Client: Which surface does this minibinder cover on bacterial large ribosomal subunit protein bL17?

The target is: MRNRKLGRTADHRKALLRNMATSVIQYGQIETTEMKAKEVSAVVDSLVTLAKRGDLHARRQAAAYVRNIEVDENGTTALQKLFNEIGPEYADRTGGYTRVVKTRIRRGDAAPMAIVEFVK

The starting binder is: SEYLRQQIEFAREILEEMPNSSEVLAQVIAKAEERDYKEVVKLLKEYLDENASALSDDESFEVMILIKMFGSEAVEYAEEQAAAQNQ

A model of the two together, with the target as the first chain:
Amino acid sequence: MRNRKLGRTADHRKALLRNMATSVIQYGQIETTEMKAKEVSAVVDSLVTLAKRGDLHARRQAAAYVRNIEVDENGTTALQKLFNEIGPEYADRTGGYTRVVKTRIRRGDAAPMAIVEFVK
Amino acid sequence: SEYLRQQIEFAREILEEMPNSSEVLAQVIAKAEERDYKEVVKLLKEYLDENASALSDDESFEVMILIKMFGSEAVEYAEEQAAAQNQ
Repeated sequence: MRNRKLGRTADHRKALLRNMATSVIQYGQIETTEMKAKEVSAVVDSLVTLAKRGDLHARRQAAAYVRNIEVDENGTTALQKLFNEIGPEYADRTGGYTRVVKTRIRRGDAAPMAIVEFVK
Repeated sequence: SEYLRQQIEFAREILEEMPNSSEVLAQVIAKAEERDYKEVVKLLKEYLDENASALSDDESFEVMILIKMFGSEAVEYAEEQAAAQNQ
């Protein structure tokens, strides 16, 4: 007998967004469809807002979303990178920590593609 | 437009199962269709504040995602309006 939290469209979309947001923290950018890139941009910007606060409550909220993975050879987690590196990097910016840059039209389904990346 | 329809669908998917969300969802849809993105952001912030104790950390964060998304649309729309009228 299955209790299905997973299997709803919303649950699948949430899982995808969490994975992609974690990848942006890890690699600094990803390519996806333009609409997904806008969604991921909103997710990552929200995570940076929490990281700039840096308090225990903000860490707990971000930890509920960011995947528990190591992002470098020193064993730094994605959450640690977000709070210890990325948050401080954007301390003086008040918003718009990522941007969506349109790239190409994907073959097969003609989906418009974009890169979501941190603003330097 | 297609982006507006997708944004409304995303907002619906996030909010429809949250506590006390039916009124704010209807208001968000109506205001987004009017391109009144600043009002959408205000509505979402009010919902988040009023329901903070009823929302899980994950749910609260998802409302913040919507706030950021429509906030970006508000800026983009204002820039487009300014460019269209510009000298």

Consultant: A largely helical face. Binder helix 1 lies against target R13, L17 and M35, while helix 4 covers A42, V43, S46, L50 and Y65. Structures and binding effects alike are computed, reflecting how a model rates the interface, and none is measured.

Client: With the start as the baseline, what do Q7W and D57W do?

Consultant: The variant scores below the baseline. W7 gains contact with target M35 and K38, and W57 extends from target Q61 to H57 and R60. However, binder M64 loses its backbone hydrogen bond to target S46, and binder I65 leaves target A42. The added bulk may unseat helix 4.

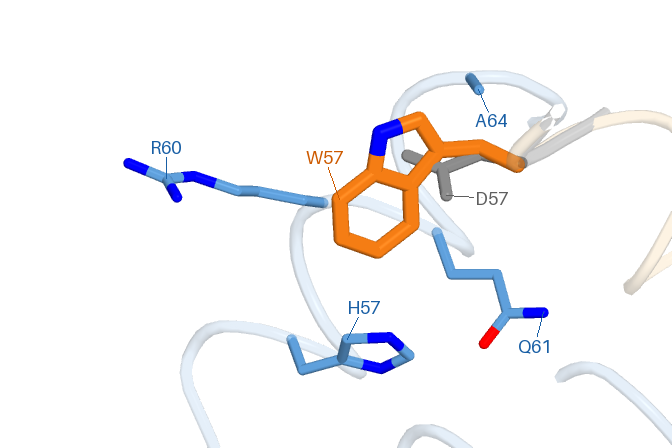
D57W is shown near target H57, R60 and Q61, with the old side chain gray, the new one orange and target residues blue. These views use one predicted model apiece and draw its polar contacts as dashes; a bond that most other predictions lack is treated as absent in the text.

Client: What about E13V, in helix 1?

Consultant: It is predicted to be damaging. E13 forms a salt bridge with target R13, which valine cannot make. The model finds no reliable placement for this variant, so the cause is uncertain.

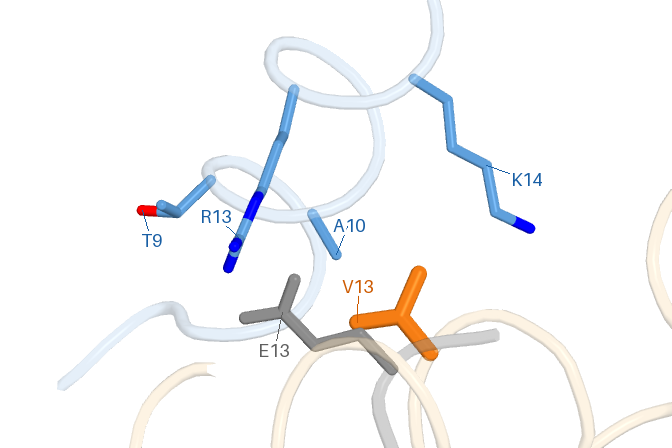
E13V is shown with target A10, R13 and K14.

Client: And E13S?

Consultant: It scores level with the baseline. Serine gives up the bridge and only grazes target A10. The bridge thus seems dispensable, and valine's problem may be its branched, nonpolar side chain.

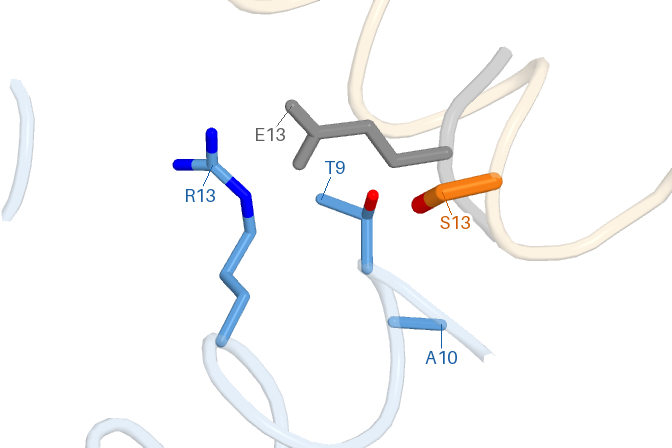
E13S appears beside target T9, A10 and R13.

Client: How does Q7R fare?

Consultant: It is inferior by the score. Binder Q7 has no lasting target contact, and the arginine variant cannot be placed with confidence, so contacts do not explain the drop.

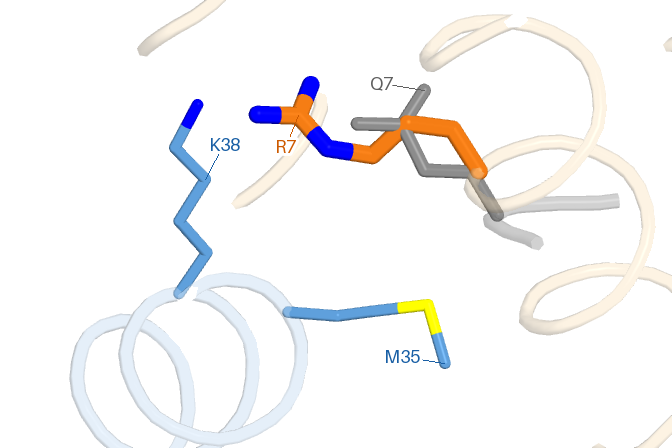
Q7R is drawn with target M35 and K38.

Client: What about E17S with K68A?

Consultant: The pair is predicted to be tolerated, without gain. Binder loop position 17 loses its salt bridge to target R8. In helix 4, A68 keeps target A42 but drops the lysine's contacts with D45, S46 and T49. Neither long side chain appears essential.

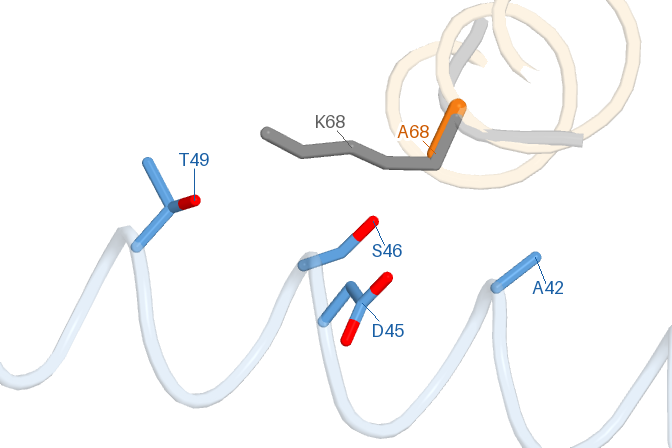
K68A is shown with target A42, D45, S46 and T49.

Client: And Y3E with E13D?

Consultant: This variant is expected to be a stronger binder and becomes the baseline. Y3 lies against target E34 and M35, whereas E3 forms a salt bridge with target K38. The shorter D13 still pairs with target R13. The new charge pair plausibly helps, though neither substitution is isolated.

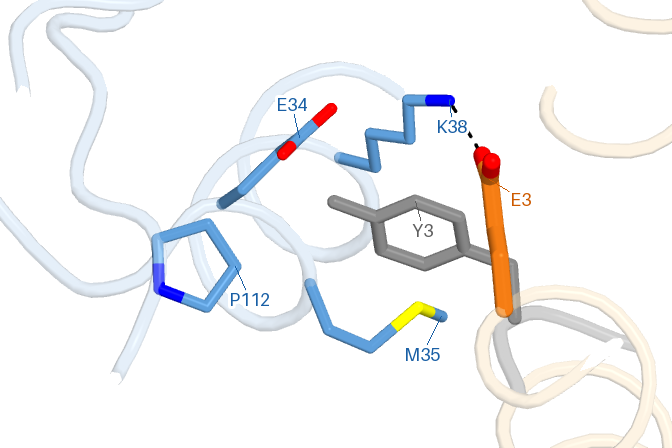
Y3E appears with target E34, M35 and K38.

Client: From there, what do E3D and D58A do?

Consultant: They leave the score about unchanged. D3 retains the bridge to target K38. In helix 4, A58 gives up a bridge to target K14 and just brushes A64, suggesting that the binder can spare this acid.

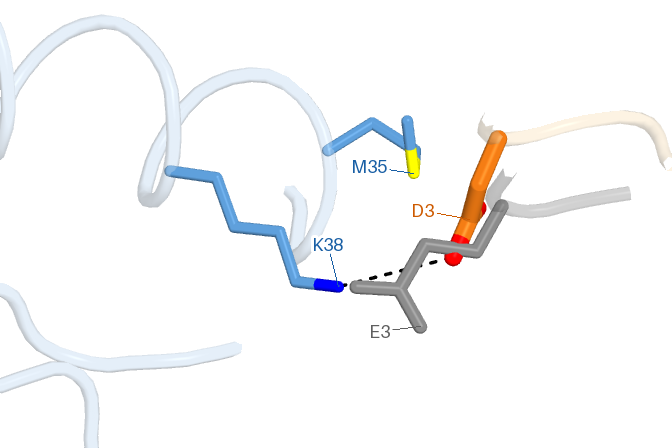
E3D is drawn beside target M35 and K38.

Client: And K68S alone?

Consultant: It is predicted to be neutral. Serine, like alanine, touches only target A42, so the lysine's wider reach and hydrogen bond to target T49 seem to add little.

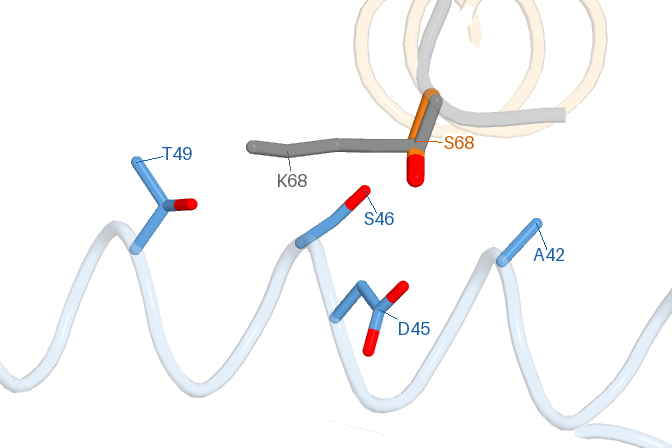
K68S appears with target A42, D45, S46 and T49.

Client: What does D58L do?

Consultant: It scores far above the baseline and replaces it. Leucine trades the salt bridge with target K14 for packing against A64 and Y65, whose methyl group and aromatic ring probably suit a nonpolar partner with more reach than alanine. Binder Q6 also gains hydrogen bonds to target E39 and the M35 backbone.

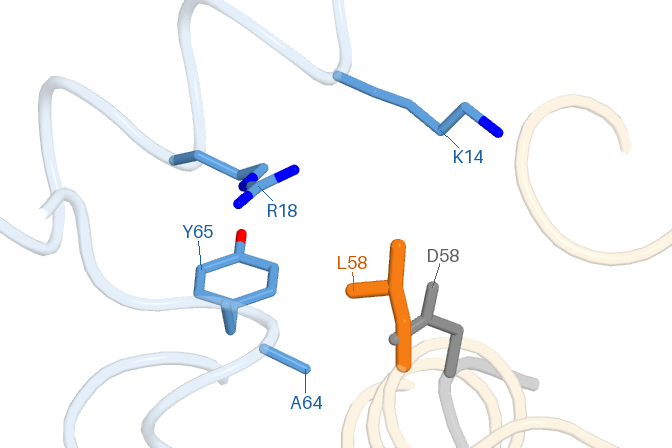
D58L is shown among target K14, R18, A64 and Y65.

Client: How about D57Q with E76D?

Consultant: That variant is expected to be a much weaker binder. Q57 keeps target R60 but loses Q61, and the shorter D76 no longer bridges to target K38. Binder Q6 loses its hydrogen bonds too. Either substitution in helix 4 could be responsible.

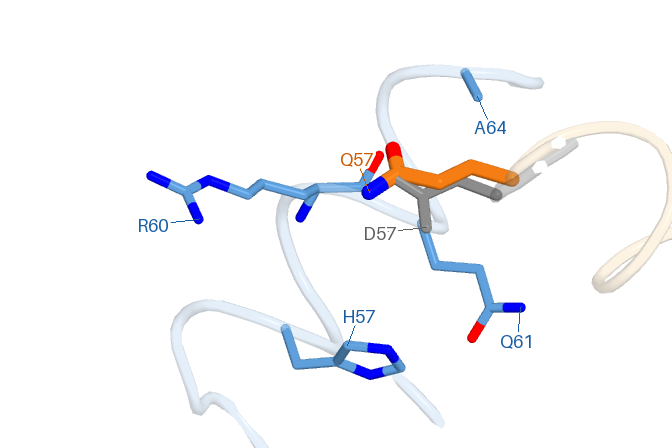
D57Q is drawn with target H57, R60 and Q61.

Client: And E9D with D57E?

Consultant: They are predicted to be severely damaging. D9 loses the glutamate's salt bridge to target R13, and E57 only skims target R60 and Q61, where aspartate rests against them. Both charges are preserved, so length probably matters at one or both positions.

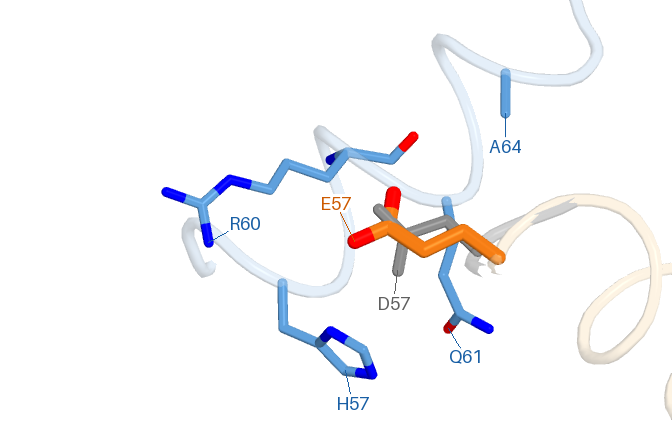
D57E appears near target H57, R60 and Q61.

Client: What happens with I65L?

Consultant: It scores far below the baseline. Leucine keeps target A42 and V43 but loses Y65, and binder helix 1 sheds contacts with target M35 and K38. Moving the side chain's branch point outward may shift how the whole binder sits.

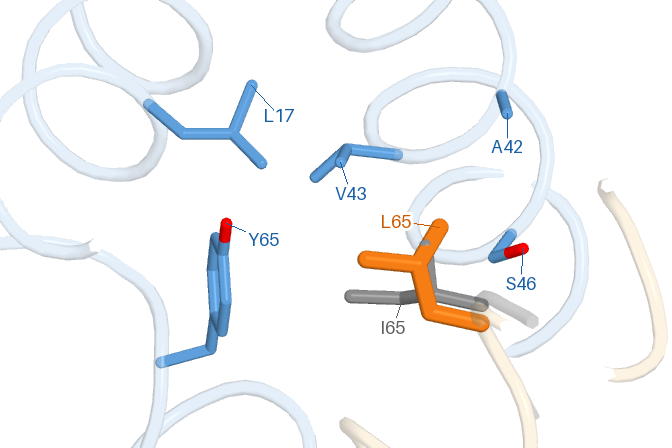
I65L is shown with target A42, V43 and Y65.

Client: And E3Y with E17Y?

Consultant: The pair is markedly inferior by the score. Y3 rests on target M35 and K38 without the salt bridge, while Y17 exchanges a bridge to target R4 for glancing contact with L6 and G7. The rings apparently fail to make up for the acids, though their shares are unclear.

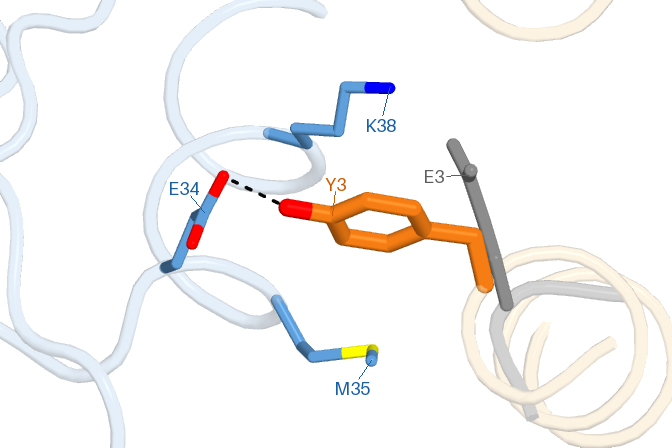
E3Y is drawn with target E34, M35 and K38.

Client: What about Q6E with S72K?

Consultant: A weaker binder is expected. E6 gains a salt bridge to target R13, and K72, replacing an unengaged serine, gains one to target D45. Yet E6 loses the glutamine's hydrogen bonds and puts negative charge beside target E39, which may outweigh those gains.

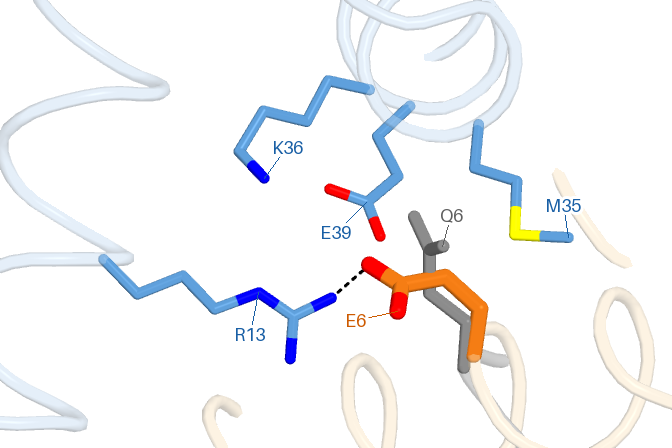
Q6E appears among target R13, M35 and E39.

Client: And I65V with E73K?

Consultant: This variant is superior by the score and becomes the baseline. V65 keeps target A42 and V43, and binder F61 now also reaches V43. K73 loses the glutamate's bridge to target K38. Valine, like leucine, loses target Y65, so that loss alone is unlikely to explain I65L. A compact, beta-branched shape may fit well, but the credit cannot be divided.

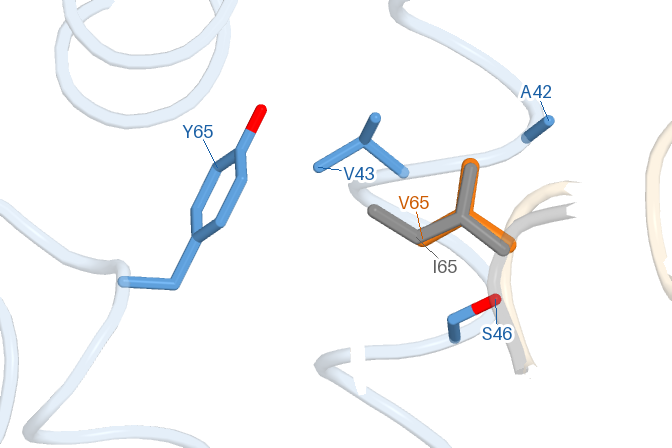
I65V is shown with target A42, V43, S46 and Y65.

Client: How do E3W and F10H fare?

Consultant: They score far below the baseline. They remove the binder's E3 bridge to target K38 and the F10 ring that lies against target L17 and E39. With no dependable pose for the variant, either loss might be the cause.

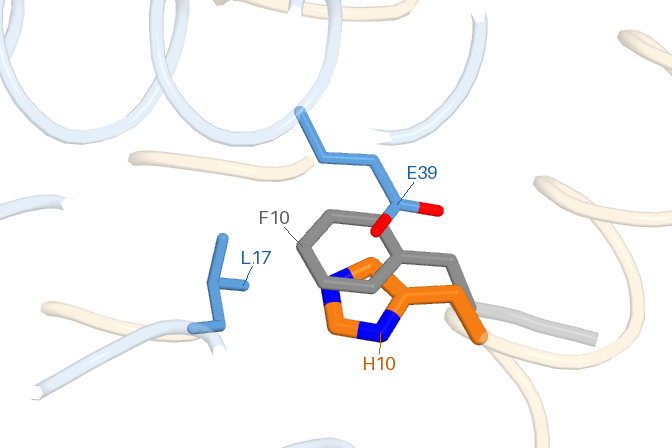
F10H, laid onto the earlier design's pose, is shown with target L17 and E39.

Client: What does M69F do?

Consultant: It is predicted to be advantageous and is carried forward. Methionine touches only target A42, whereas phenylalanine spans K38, E39 and A42. The broad ring probably covers the nonpolar stems of those charged side chains. Binder E76 also regains its bridge to target K38.

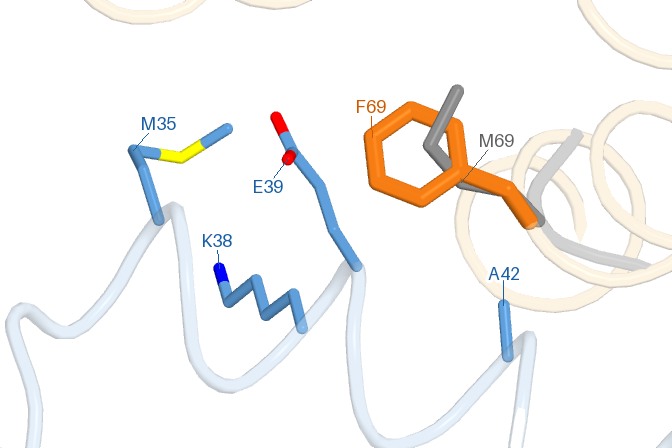
M69F appears with target K38, E39 and A42.

Client: And E3D with E16V?

Consultant: The variant scores about even with the baseline. D3 loses the bridge to target K38 and scarcely meets M35, while V16 reaches target L6 from a previously unengaged position. The effects may cancel, or both may be small.

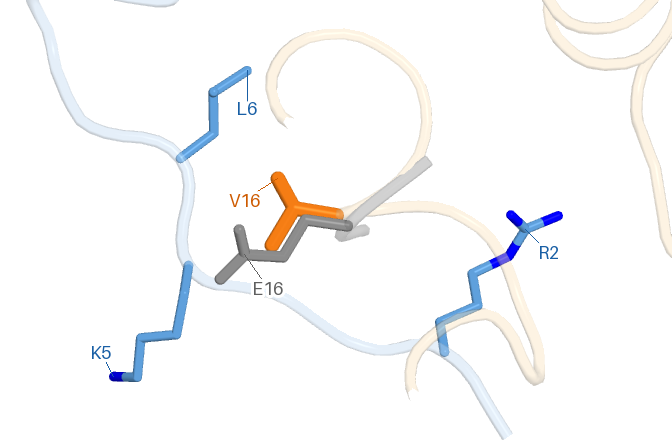
E16V is drawn with target R2, K5 and L6.

Client: What about R12Q?

Consultant: It is predicted to be tolerated, and the baseline stays. Neither side chain at this helix 1 position holds a contact with the target, which fits the unchanged result.

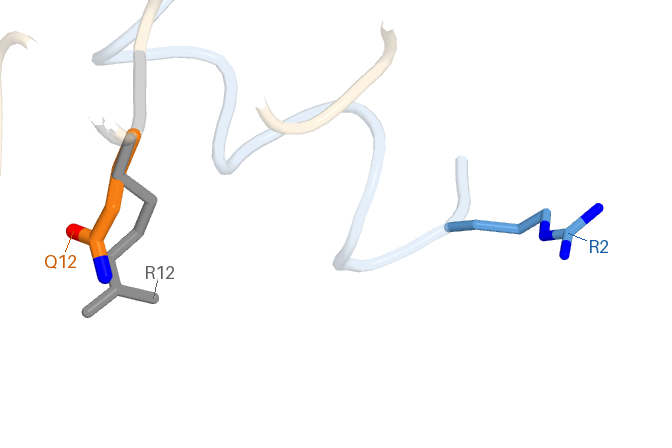
R12Q is shown with target R2.

Client: Which design is best overall?

Consultant: The one carrying Y3E, E13D, D58L, I65V, M69F and E73K. It scores far above the start, and its interface is confidently predicted.

Its sequence is: SEELRQQIEFARDILEEMPNSSEVLAQVIAKAEERDYKEVVKLLKEYLDENASALSDLESFEVMVLIKFFGSKAVEYAEEQAAAQNQ

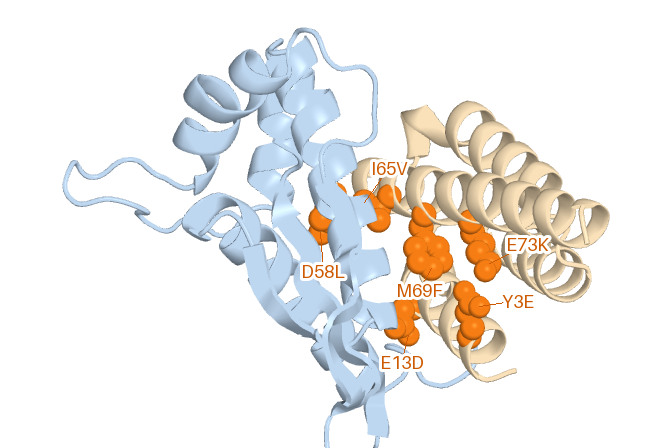
The final complex shows the target in pale blue and the binder in pale orange, with side chains that differ from the start as orange spheres.

Client: So what does this target want from a binder?

Consultant: The predictions favor a nonpolar face on helix 4: L58 against target A64 and Y65, F61 among target V43, L47, L50 and Y65, V65 on target A42 and V43, and F69 across target K38, E39 and A42. L58 and F69 have the clearest support, since each arrives as a single substitution.

Around that face, they favor acids opposite basic residues: binder E3 and E76 at target K38, binder E9 and D13 at target R13, and binder D57 at target R60. Helix 1 also sets a neutral Q6 against target M35 and an aromatic F10 against target L17. Not every bridge is needed, and binder positions 12 and 68 accept smaller side chains.

They disfavor leucine at binder position 65, valine at 13 and arginine at 7. Paired substitutions also argue, less certainly, against an aromatic residue at 3, an acid at 6, histidine at 10, replacing D57, or shortening E9 or E76. Even a substitution that preserves charge or size can sharply reduce predicted binding.